A protein surface that mixes greasy side chains with charged ones poses a double problem: a binder must cover the nonpolar groups without stranding polar groups away from water. The site on the tRNA (Cmo5U34)-methyltransferase from Planctomycetaceae was of this kind, and the starting design was a helical minibinder of 92 residues.

Target sequence: MSFNRIAPYFERLEKIAFNNQMQCCRTAFLSELPCVKKVALIGEGDGRFLVELLKENKFEKIHYIDSSEKMLELARKRLQKFSSNELSLVEFFHCDLMSESMPCQNYDLVVTNFFLDLFNEQGLKKSISKIAAACEETAIWLYADFQISSGLLPRVRSLAWMKVMYVFFRVVAKIQSRSLIDPAEILESKGFQLRALREFQRGLMKAELRQRI

Starting binder: SRFDIERFRSRPFTEEQVKERFRDFLRGPADPGSSPEDKARAVAQIVQRLRDEGTAEARHYLYLFVLLAAAALFNGRPREALALADEIFADD

Predicted starting complex, target first:
């Protein structure tokens, strides 16, 4: 199954799963961003964050980077209501950062929403190193991610259904805890220190604003 | 044993096998074909393999499956999650 076929369903699925909480997580620190020149949005998806970012009117150039042509198409369609001046700020790149270089250098702001939590340890180190090398010395890294642990597993009420779901989330949390380094440690190793943190859905999701020093 | 982890890891899953195992998980205990625990374990090992594969497509499948499981478990909406999964997987 190609990801391009499932891309249009993510907004509906996010609403079923979490109502607006994933979007609240993405936009948690948006109003706190300074005016900067060059922004990289990486793996952002169907343009829901981009629309909110453009409303801030704080940026000169936005590079929208995604490995999915369908997500780029959905994002472009979502922007059709914007003025030509606002649209001129946005440039789209079809790029998979596991196999390709960042399209530009000297980014002042990088945004990775629900992107880093999809990697294993090797992929995470590779992705963060590649992105960080394209950033300015004082860049900001803004991200939202899932953080799954056994202490945050939801409870189901039917006996048999509860057992199935509990086992599933225990295995997923165990796999994640055994094979992944928290992105925070790798980001700190590249100079991106925590400035603000907010949790959503009882700690299932977090948003972080990090400043490079 | 119910799961031989080495045999499971040594054989690639087809797209149809992935879809069917996840549908079975979303149907939950009403399915008489296997225990709920066995279904959940099978899906969780597919999730582990997708993450370890490391391709962009595997990461996108992982994201989809995390959201479907969350819809079924976290917000108590297993029927809505199943209906949407059926719609997504039927689009072939």
């Amino acid at each position: 199954m190609s990801f391009n076929r499932i891309a249009p369903y993510f907004e509906r699925l996010e609403k079923i799963a979490f109502n607006n909480q994933m979007q609240c997580c993405r936009t948690a620190f948006l109003s706190e961003l300074p005016c900067v020149k060059k922004v990289a949005l990486i793996g952002e998806g169907d343009g829901r964050f981009l629309v909110e970012l453009l409303k801030e009117n704080k940026f000169e150039k936005i590079h929208y980077i995604d490995s999915s042509e369908k997500m780029l198409e959905l994002a472009r369609k979502r922007l059709q209501k914007f003025s030509s001046n606002e649209l001129s700020l946005v440039e789209f790149f079809h790029c998979d950062l596991m196999s390709e270089s960042m399209p530009c250098q000297n980014y002042d702001l990088v945004v990775t929403n629900f992107f880093l939590d999809l990697f294993n340890e090797q992929g995470l180190k590779k992705s963060i190193s590649k992105i960080a090398a394209a950033c300015e010395e004082t860049a900001i890294w803004l991200y939202a991610d899932f953080q799954i642990s056994s202490g945050l597993l939801p409870r189901v009420r039917s006996l048999a259904w509860m057992k199935v779901m509990y086992v599933f989330f225990r295995v997923v949390a165990k796999i994640q805890s055994r094979s992944l380094i928290d992105p925070a440690e790798i980001l700190e190793s590249k100079g991106f220190q925590l400035r603000a943190l907010r949790e959503f859905q009882r700690g299932l999701m977090k948003a972080e604003l990090r400043q490079r020093i | 044993s119910r799961f031989d982890i080495e045999r499971f890891r040594s054989r690639p899953f087809t797209e149809e096998q992935v879809k069917e195992r996840f549908r079975d998980f979303l149907r939950g205990p009403a399915d008489p074909g296997s225990s709920p625990e066995d279904k959940a374990r099978a899906v969780a090992q597919i999730v582990q393999r997708l993450r370890d594969e490391g391709t962009a497509e595997a990461r996108h499948y992982l994201y989809l499956f995390v959201l479907l499981a969350a819809a079924a478990l976290f917000n108590g909406r297993p029927r809505e999650a199943l209906a949407l999964a059926d719609e997504i997987f039927a689009d072939d």

Each variant was made from the best design up to that point, the current lead, and compared with it. All structures and changes in binding described here were predicted, and none was measured.

## Variant 1: positions 60 and 71

Changing binder His60 to Leu and Ala71 to Arg was expected to weaken the complex. Both lay on helix 3, His60 against target Phe3 and Ala71 against target Ile16 and Ala17. The variant could not be placed reliably, so its contacts were unknown. A long, charged arginine may have suited alanine's small nonpolar niche poorly, but neither edit was tested alone.

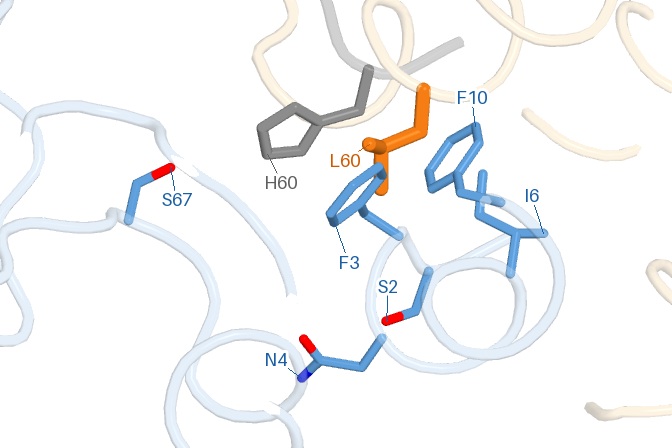
His60 to Leu, laid onto the earlier pose, with the old side chain gray, the new one orange and target residues, including Phe3, Ile6 and Phe10, blue. Each close-up shows one of several predicted models, with close polar atoms joined by dashes; a bond that most other predictions lack is treated as absent in the text.

## Variant 2: positions 51 and 71

With Arg51 to Val and Ala71 to Val, binding was predicted to be poorer. Arg51, on helix 2, had hydrogen-bonded to the backbone of target Asp117 and leaned on target Phe119. No dependable pose emerged. Valine's side chain cannot make that bond, and its branching at position 71 may have crowded the target. The starting design remained the current lead.

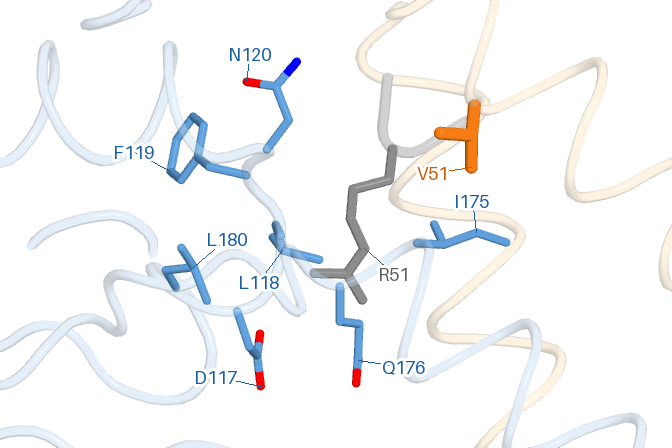
Arg51 to Val, with target Asp117, Phe119 and Asn120.

## Variant 3: positions 60 and 75

His60 to Tyr with Asn75 to Gln raised the predicted affinity above that of the current lead. Tyrosine kept the contact with target Phe3, reached target Phe10, Ser68 and Met71, and hydrogen-bonded to target Asp66. At the end of helix 3, glutamine preserved asparagine's bond to the backbone of target Ala17 and also rested against that residue. Either longer side chain could have improved the fit, and both were carried forward.

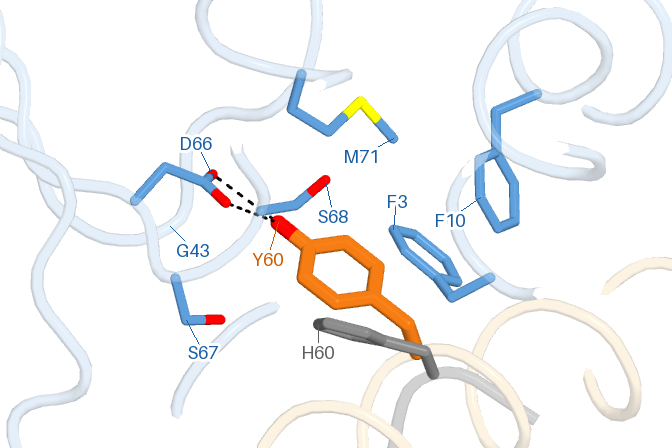
His60 to Tyr, with target Phe3, Phe10, Asp66, Ser68 and Met71.

## Variant 4: positions 66 and 74

The complex bearing Val66 to Arg and Phe74 to Tyr was modelled as tighter. Both sites lay on helix 3. Arginine retained valine's contact with target Phe146 while adding a salt bridge to target Asp117 and a hydrogen bond to its backbone. Tyrosine stayed against target Phe18 and Leu204, exchanged target Pro154 and Phe169 for Leu152, and hydrogen-bonded to target Gln201 and, backbone to backbone, Arg155. Adding polar partners while keeping nonpolar contact plausibly explained the gain, and both edits joined the current lead.

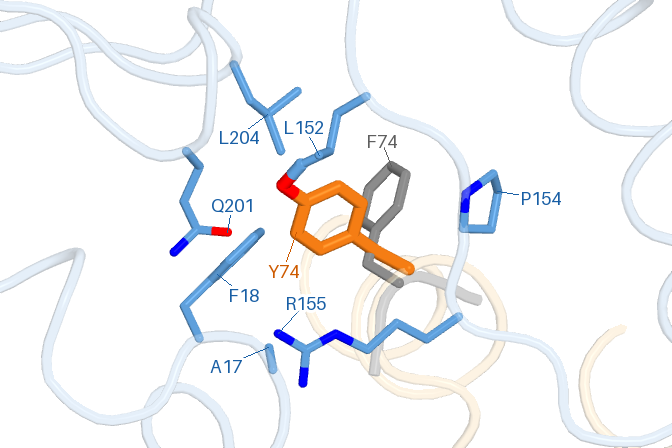
Phe74 to Tyr, with target Phe18, Leu152, Arg155, Gln201 and Leu204.

## Variant 5: positions 15 and 74

The binder bearing Glu15 to Arg and Tyr74 to Phe was predicted to hold the target less well. Glu15, on helix 1, had touched target Met1, whereas arginine found no lasting partner. Phenylalanine kept the ring's nonpolar neighbours but lost the hydrogen bonds to target Gln201 and Arg155. Either loss could have mattered.

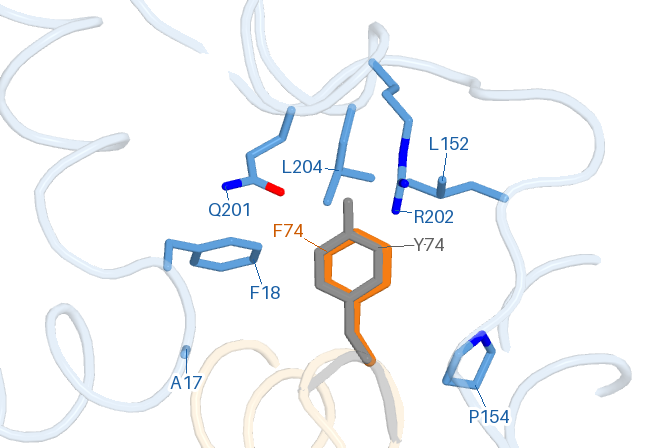
Tyr74 to Phe, with target Phe18, Leu152, Gln201 and Leu204.

## Variant 6: positions 29 and 71

Next came Pro29 to Val and Ala71 to Arg, which hurt predicted binding. Pro29, on helix 1, had nestled against target Ala160, Trp161 and Val164, and valine held none of them. Arg71 touched target Ile16 but no longer Ala17. Every enlargement of Ala71 had now accompanied a setback, suggesting limited room, although always alongside another edit.

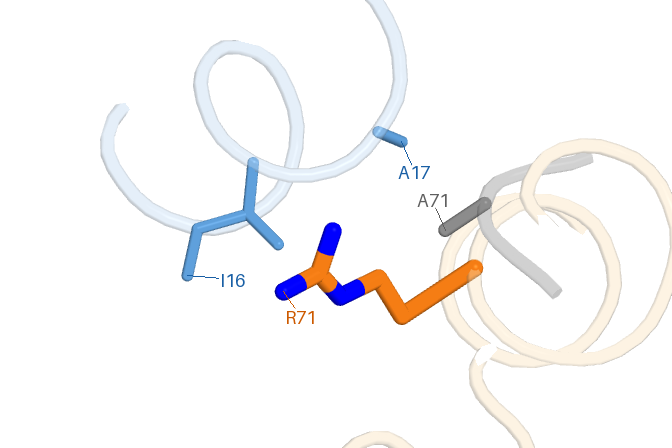
Ala71 to Arg, with target Ile16 and Ala17.

## Variant 7: positions 15 and 60

Glu15 to Arg with Tyr60 to His was expected to weaken the complex. Arg15 again lost target Met1. In the current lead's model, Tyr60 lay against target Ile6 and Phe10, while histidine met only target Phe3. Since Arg15 also appeared in variant 5, the decline could not simply be assigned to the smaller ring.

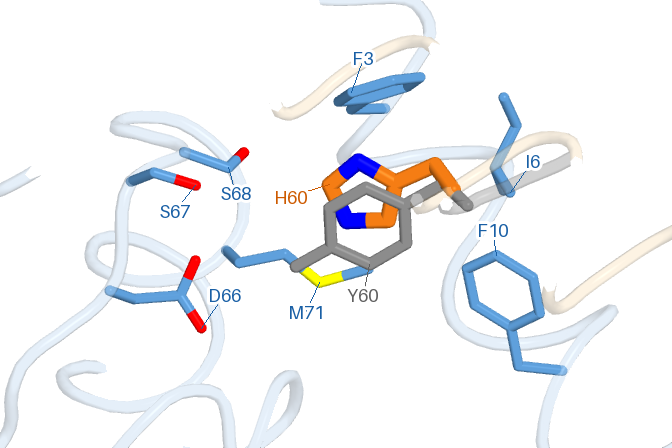
Tyr60 to His, with target Phe3, Ile6 and Phe10.

## Variant 8: positions 1 and 92

With Ser1 to Gln and Asp92 to Tyr, at the binder's two ends, computed binding was far poorer. Ser1 had only grazed target Lys174, and glutamine made no persistent contact. Asp92 had formed a salt bridge with target Arg5, which neutral tyrosine could merely lie against. The lost charge pair was a plausible cause, though binder Pro29 and Pro36 also lost contacts.

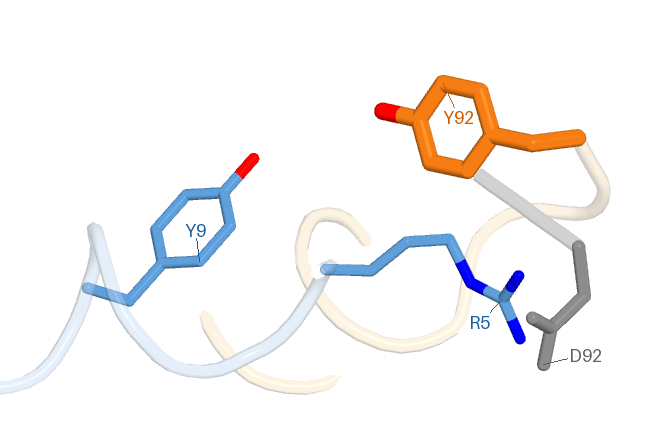
Asp92 to Tyr, with target Arg5 and Tyr9.

## Variant 9: positions 26 and 75

Leu26 to Tyr with Gln75 to His sank the predicted affinity far below that of the current lead. On helix 1, position 26 traded a faint contact with target Trp161 for a firmer one with Met165. His75 kept glutamine's interactions with target Ala17 and added target Phe18. These local contacts did not explain the drop. Elsewhere, binder Lys19 approached the like charge of target Arg5 and binder Pro29 lost contacts, which may have contributed.

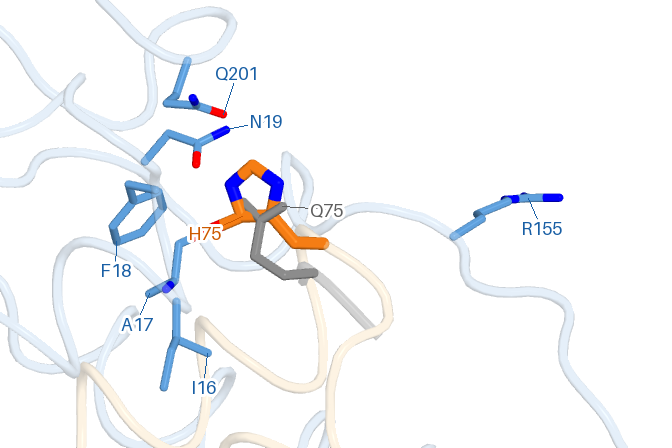
Gln75 to His, with target Ala17 and Phe18.

## Variant 10: positions 64 and 73

The complex bearing Leu64 to Arg and Leu73 to Met was predicted to be far looser. On helix 3, Leu64 had brushed target Ile6, Phe10 and Leu13, while Leu73 met target Trp161, Met165 and Phe168. No trustworthy pose was obtained. Placing arginine's charge among nonpolar groups seemed the likelier problem, but methionine could not be excluded.

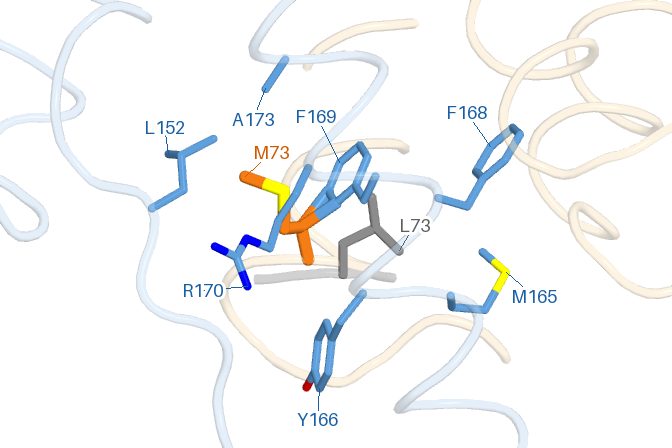
Leu73 to Met, with target Met165, Phe168 and Phe169.

## Variant 11: positions 57 and 69

The binder bearing Glu57 to Asp and Ala69 to Arg was expected to grip far less well. Both helix 3 residues had made only light contact, Glu57 with target Met1 and Ser2, and Ala69 with target Phe168. The variant's placement was uncertain. Arginine may have lacked room beside the aromatic ring, since a lightly touching residue does not necessarily border free space.

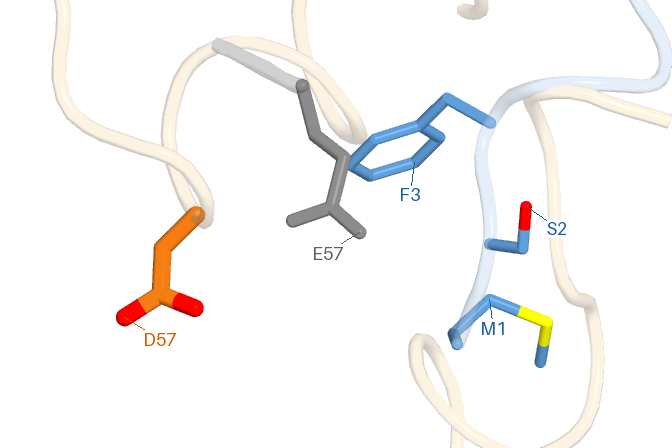
Glu57 to Asp, laid onto the earlier pose, with target Met1, Ser2 and Phe3.

## Variant 12: positions 68 and 87

The next pair, Leu68 to Ile and Glu87 to Ile, greatly harmed predicted binding. Leu68, on helix 3, had touched target Leu13, a contact its differently branched isomer lost. On helix 4, Ile87 remained against target Tyr9 but gave up glutamate's salt bridge with target Arg12. As in variant 8, a large decline accompanied the removal of an acid paired with a target arginine.

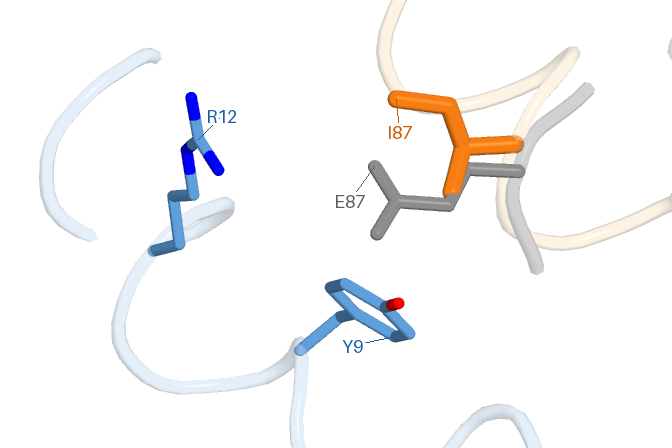
Glu87 to Ile, with target Tyr9 and Arg12.

## Variant 13: positions 73 and 74

Leu73 to Ile with Tyr74 to Phe was expected to weaken the complex. Ile73 kept target Phe168 and gained Phe169, but lost target Trp161 and Met165. Phe74 still touched target Phe18 and Gln201, without tyrosine's hydrogen bonds or its contacts with target Leu152 and Leu204. Taken with variant 5, this suggested that the hydroxyl was useful in this pose.

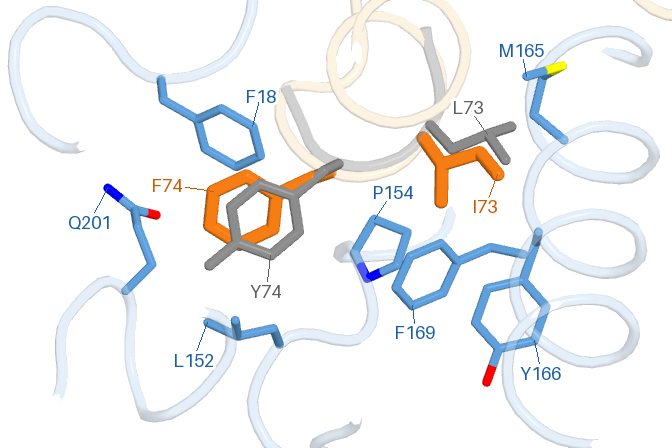
Tyr74 to Phe and Leu73 to Ile, with target Phe18, Met165, Phe169 and Gln201.

## Variant 14: positions 51 and 77

With Arg51 to Ala and Arg77 to Asn, modelled binding was poorer. Arg51 had hydrogen-bonded to the backbones of target Asp117 and Phe119 and, through its own backbone, to target Asn120. Alanine only skimmed target Asn120 and Ser179. In the loop after helix 3, Arg77 had touched target Ile16 and bonded to its backbone, and asparagine did neither. Both replacements were probably too short.

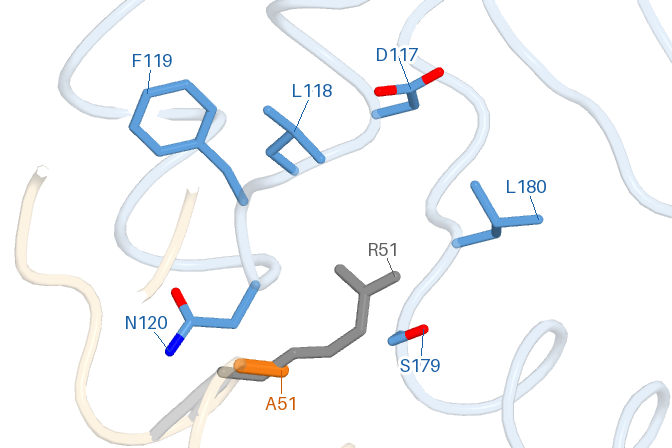
Arg51 to Ala, with target Asp117, Phe119, Asn120 and Ser179.

## Variant 15: positions 60 and 74

Tyr60 to Asn with Tyr74 to Asn lowered the predicted affinity. Asn60 touched target Phe3 in place of Ile6 and Phe10. Asn74 bonded to the backbone of target Ala17 but surrendered all the ring's contacts, including target Phe18, Leu152 and Leu204. The new bond apparently did not repay the lost interactions, and variant 4 remained the current lead.

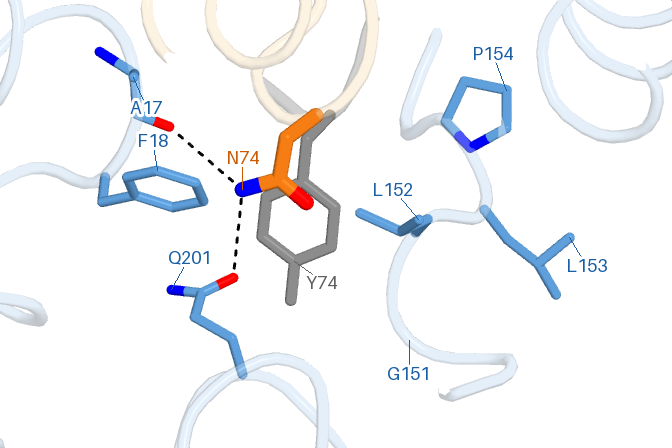
Tyr74 to Asn, with target Ala17, Phe18, Leu152 and Gln201.

## Variant 16: positions 21 and 44

The complex bearing Arg21 to Met and Ala44 to Glu was predicted to be far tighter. Position 21, on helix 1, had no stable target contact before or after. On helix 2, Ala44 had touched target Ile175, whereas glutamate lay along target Arg178 and formed a salt bridge with it.

The binder also shifted. Its Glu15 left target Met1 and paired with target Arg5, its Pro36 reached target Val171, and its Phe25 and Pro29 lost target Phe168 and Ala160, respectively. The new charge pairs plausibly favored this pose, although an indirect effect of Met21 remained possible. Both edits were carried forward.

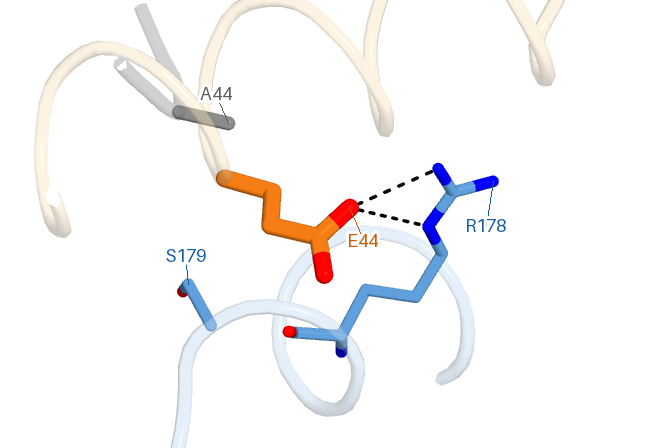
Ala44 to Glu, with the old binder laid onto the new pose beside target Arg178 and Ser179.

## Variant 17: positions 55 and 60

The binder bearing Thr55 to Ser and Tyr60 to Ser was predicted to bind about as well as the current lead. Loop position 55 made no lasting target contact in either form. Ser60 kept target Phe3 but lost target Phe10, Ser68, Met71 and the bond to Asp66. The contacts did not explain this tolerance, which suggested that Tyr60 contributed less than its snug appearance implied. Neither edit was retained.

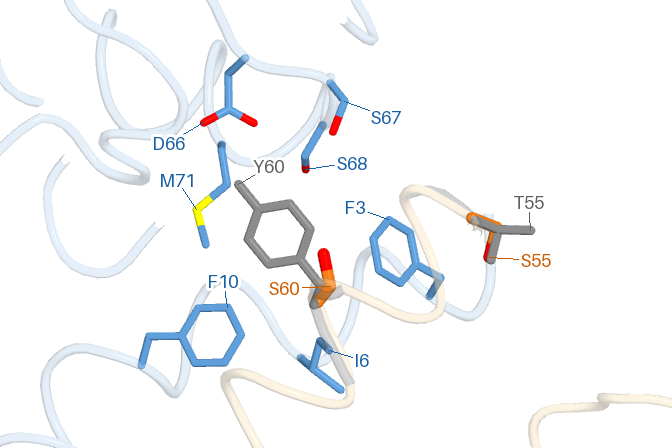
Tyr60 to Ser and Thr55 to Ser, with target Phe3, Phe10, Asp66, Ser68 and Met71.

## The resulting design

Variant 16 was the best overall, with far better predicted binding than the start. It carried Arg21 to Met, Ala44 to Glu, His60 to Tyr, Val66 to Arg, Phe74 to Tyr and Asn75 to Gln.

Final binder: SRFDIERFRSRPFTEEQVKEMFRDFLRGPADPGSSPEDKARAVEQIVQRLRDEGTAEARYYLYLFRLLAAAALYQGRPREALALADEIFADD

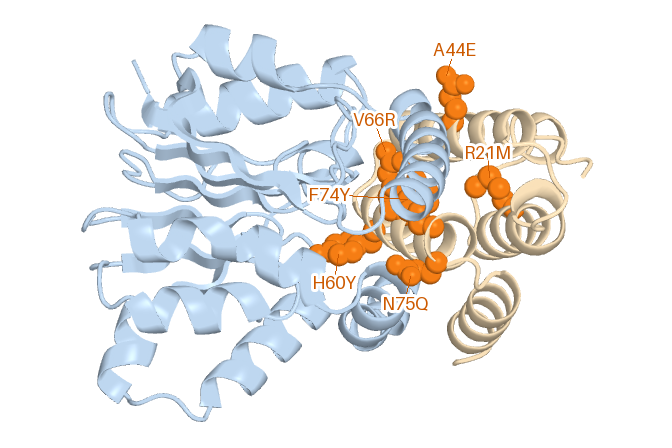
The whole final complex, with the target pale blue, the binder pale orange and side chains that differ from the start as orange spheres.

Because edits came in pairs, preferences at single positions remained inferences. The predictions favored a largely nonpolar centre on binder helix 3, where Tyr63, Leu64, Leu67, Ala70 and Ala71 covered the target patch around Phe10, Leu13, Ala17, Phe18 and Met22. They favored tyrosine at binder position 74, although its bond to target Gln201 was absent from the final pose, and glutamine over histidine at 75. Position 60 accepted either tyrosine or serine in that pose.

Around this centre, the predictions favored complementary charges: binder Arg51 and Arg66 toward target Asp117, binder Glu44 toward target Arg178, binder Glu87 toward target Arg12, and binder Glu15 and Asp92 toward target Arg5. They argued against removing or reversing these charges, shortening the binder arginines that reached the target's backbone, and putting arginine at binder positions 64, 69 or 71, where the target offered a nonpolar surface.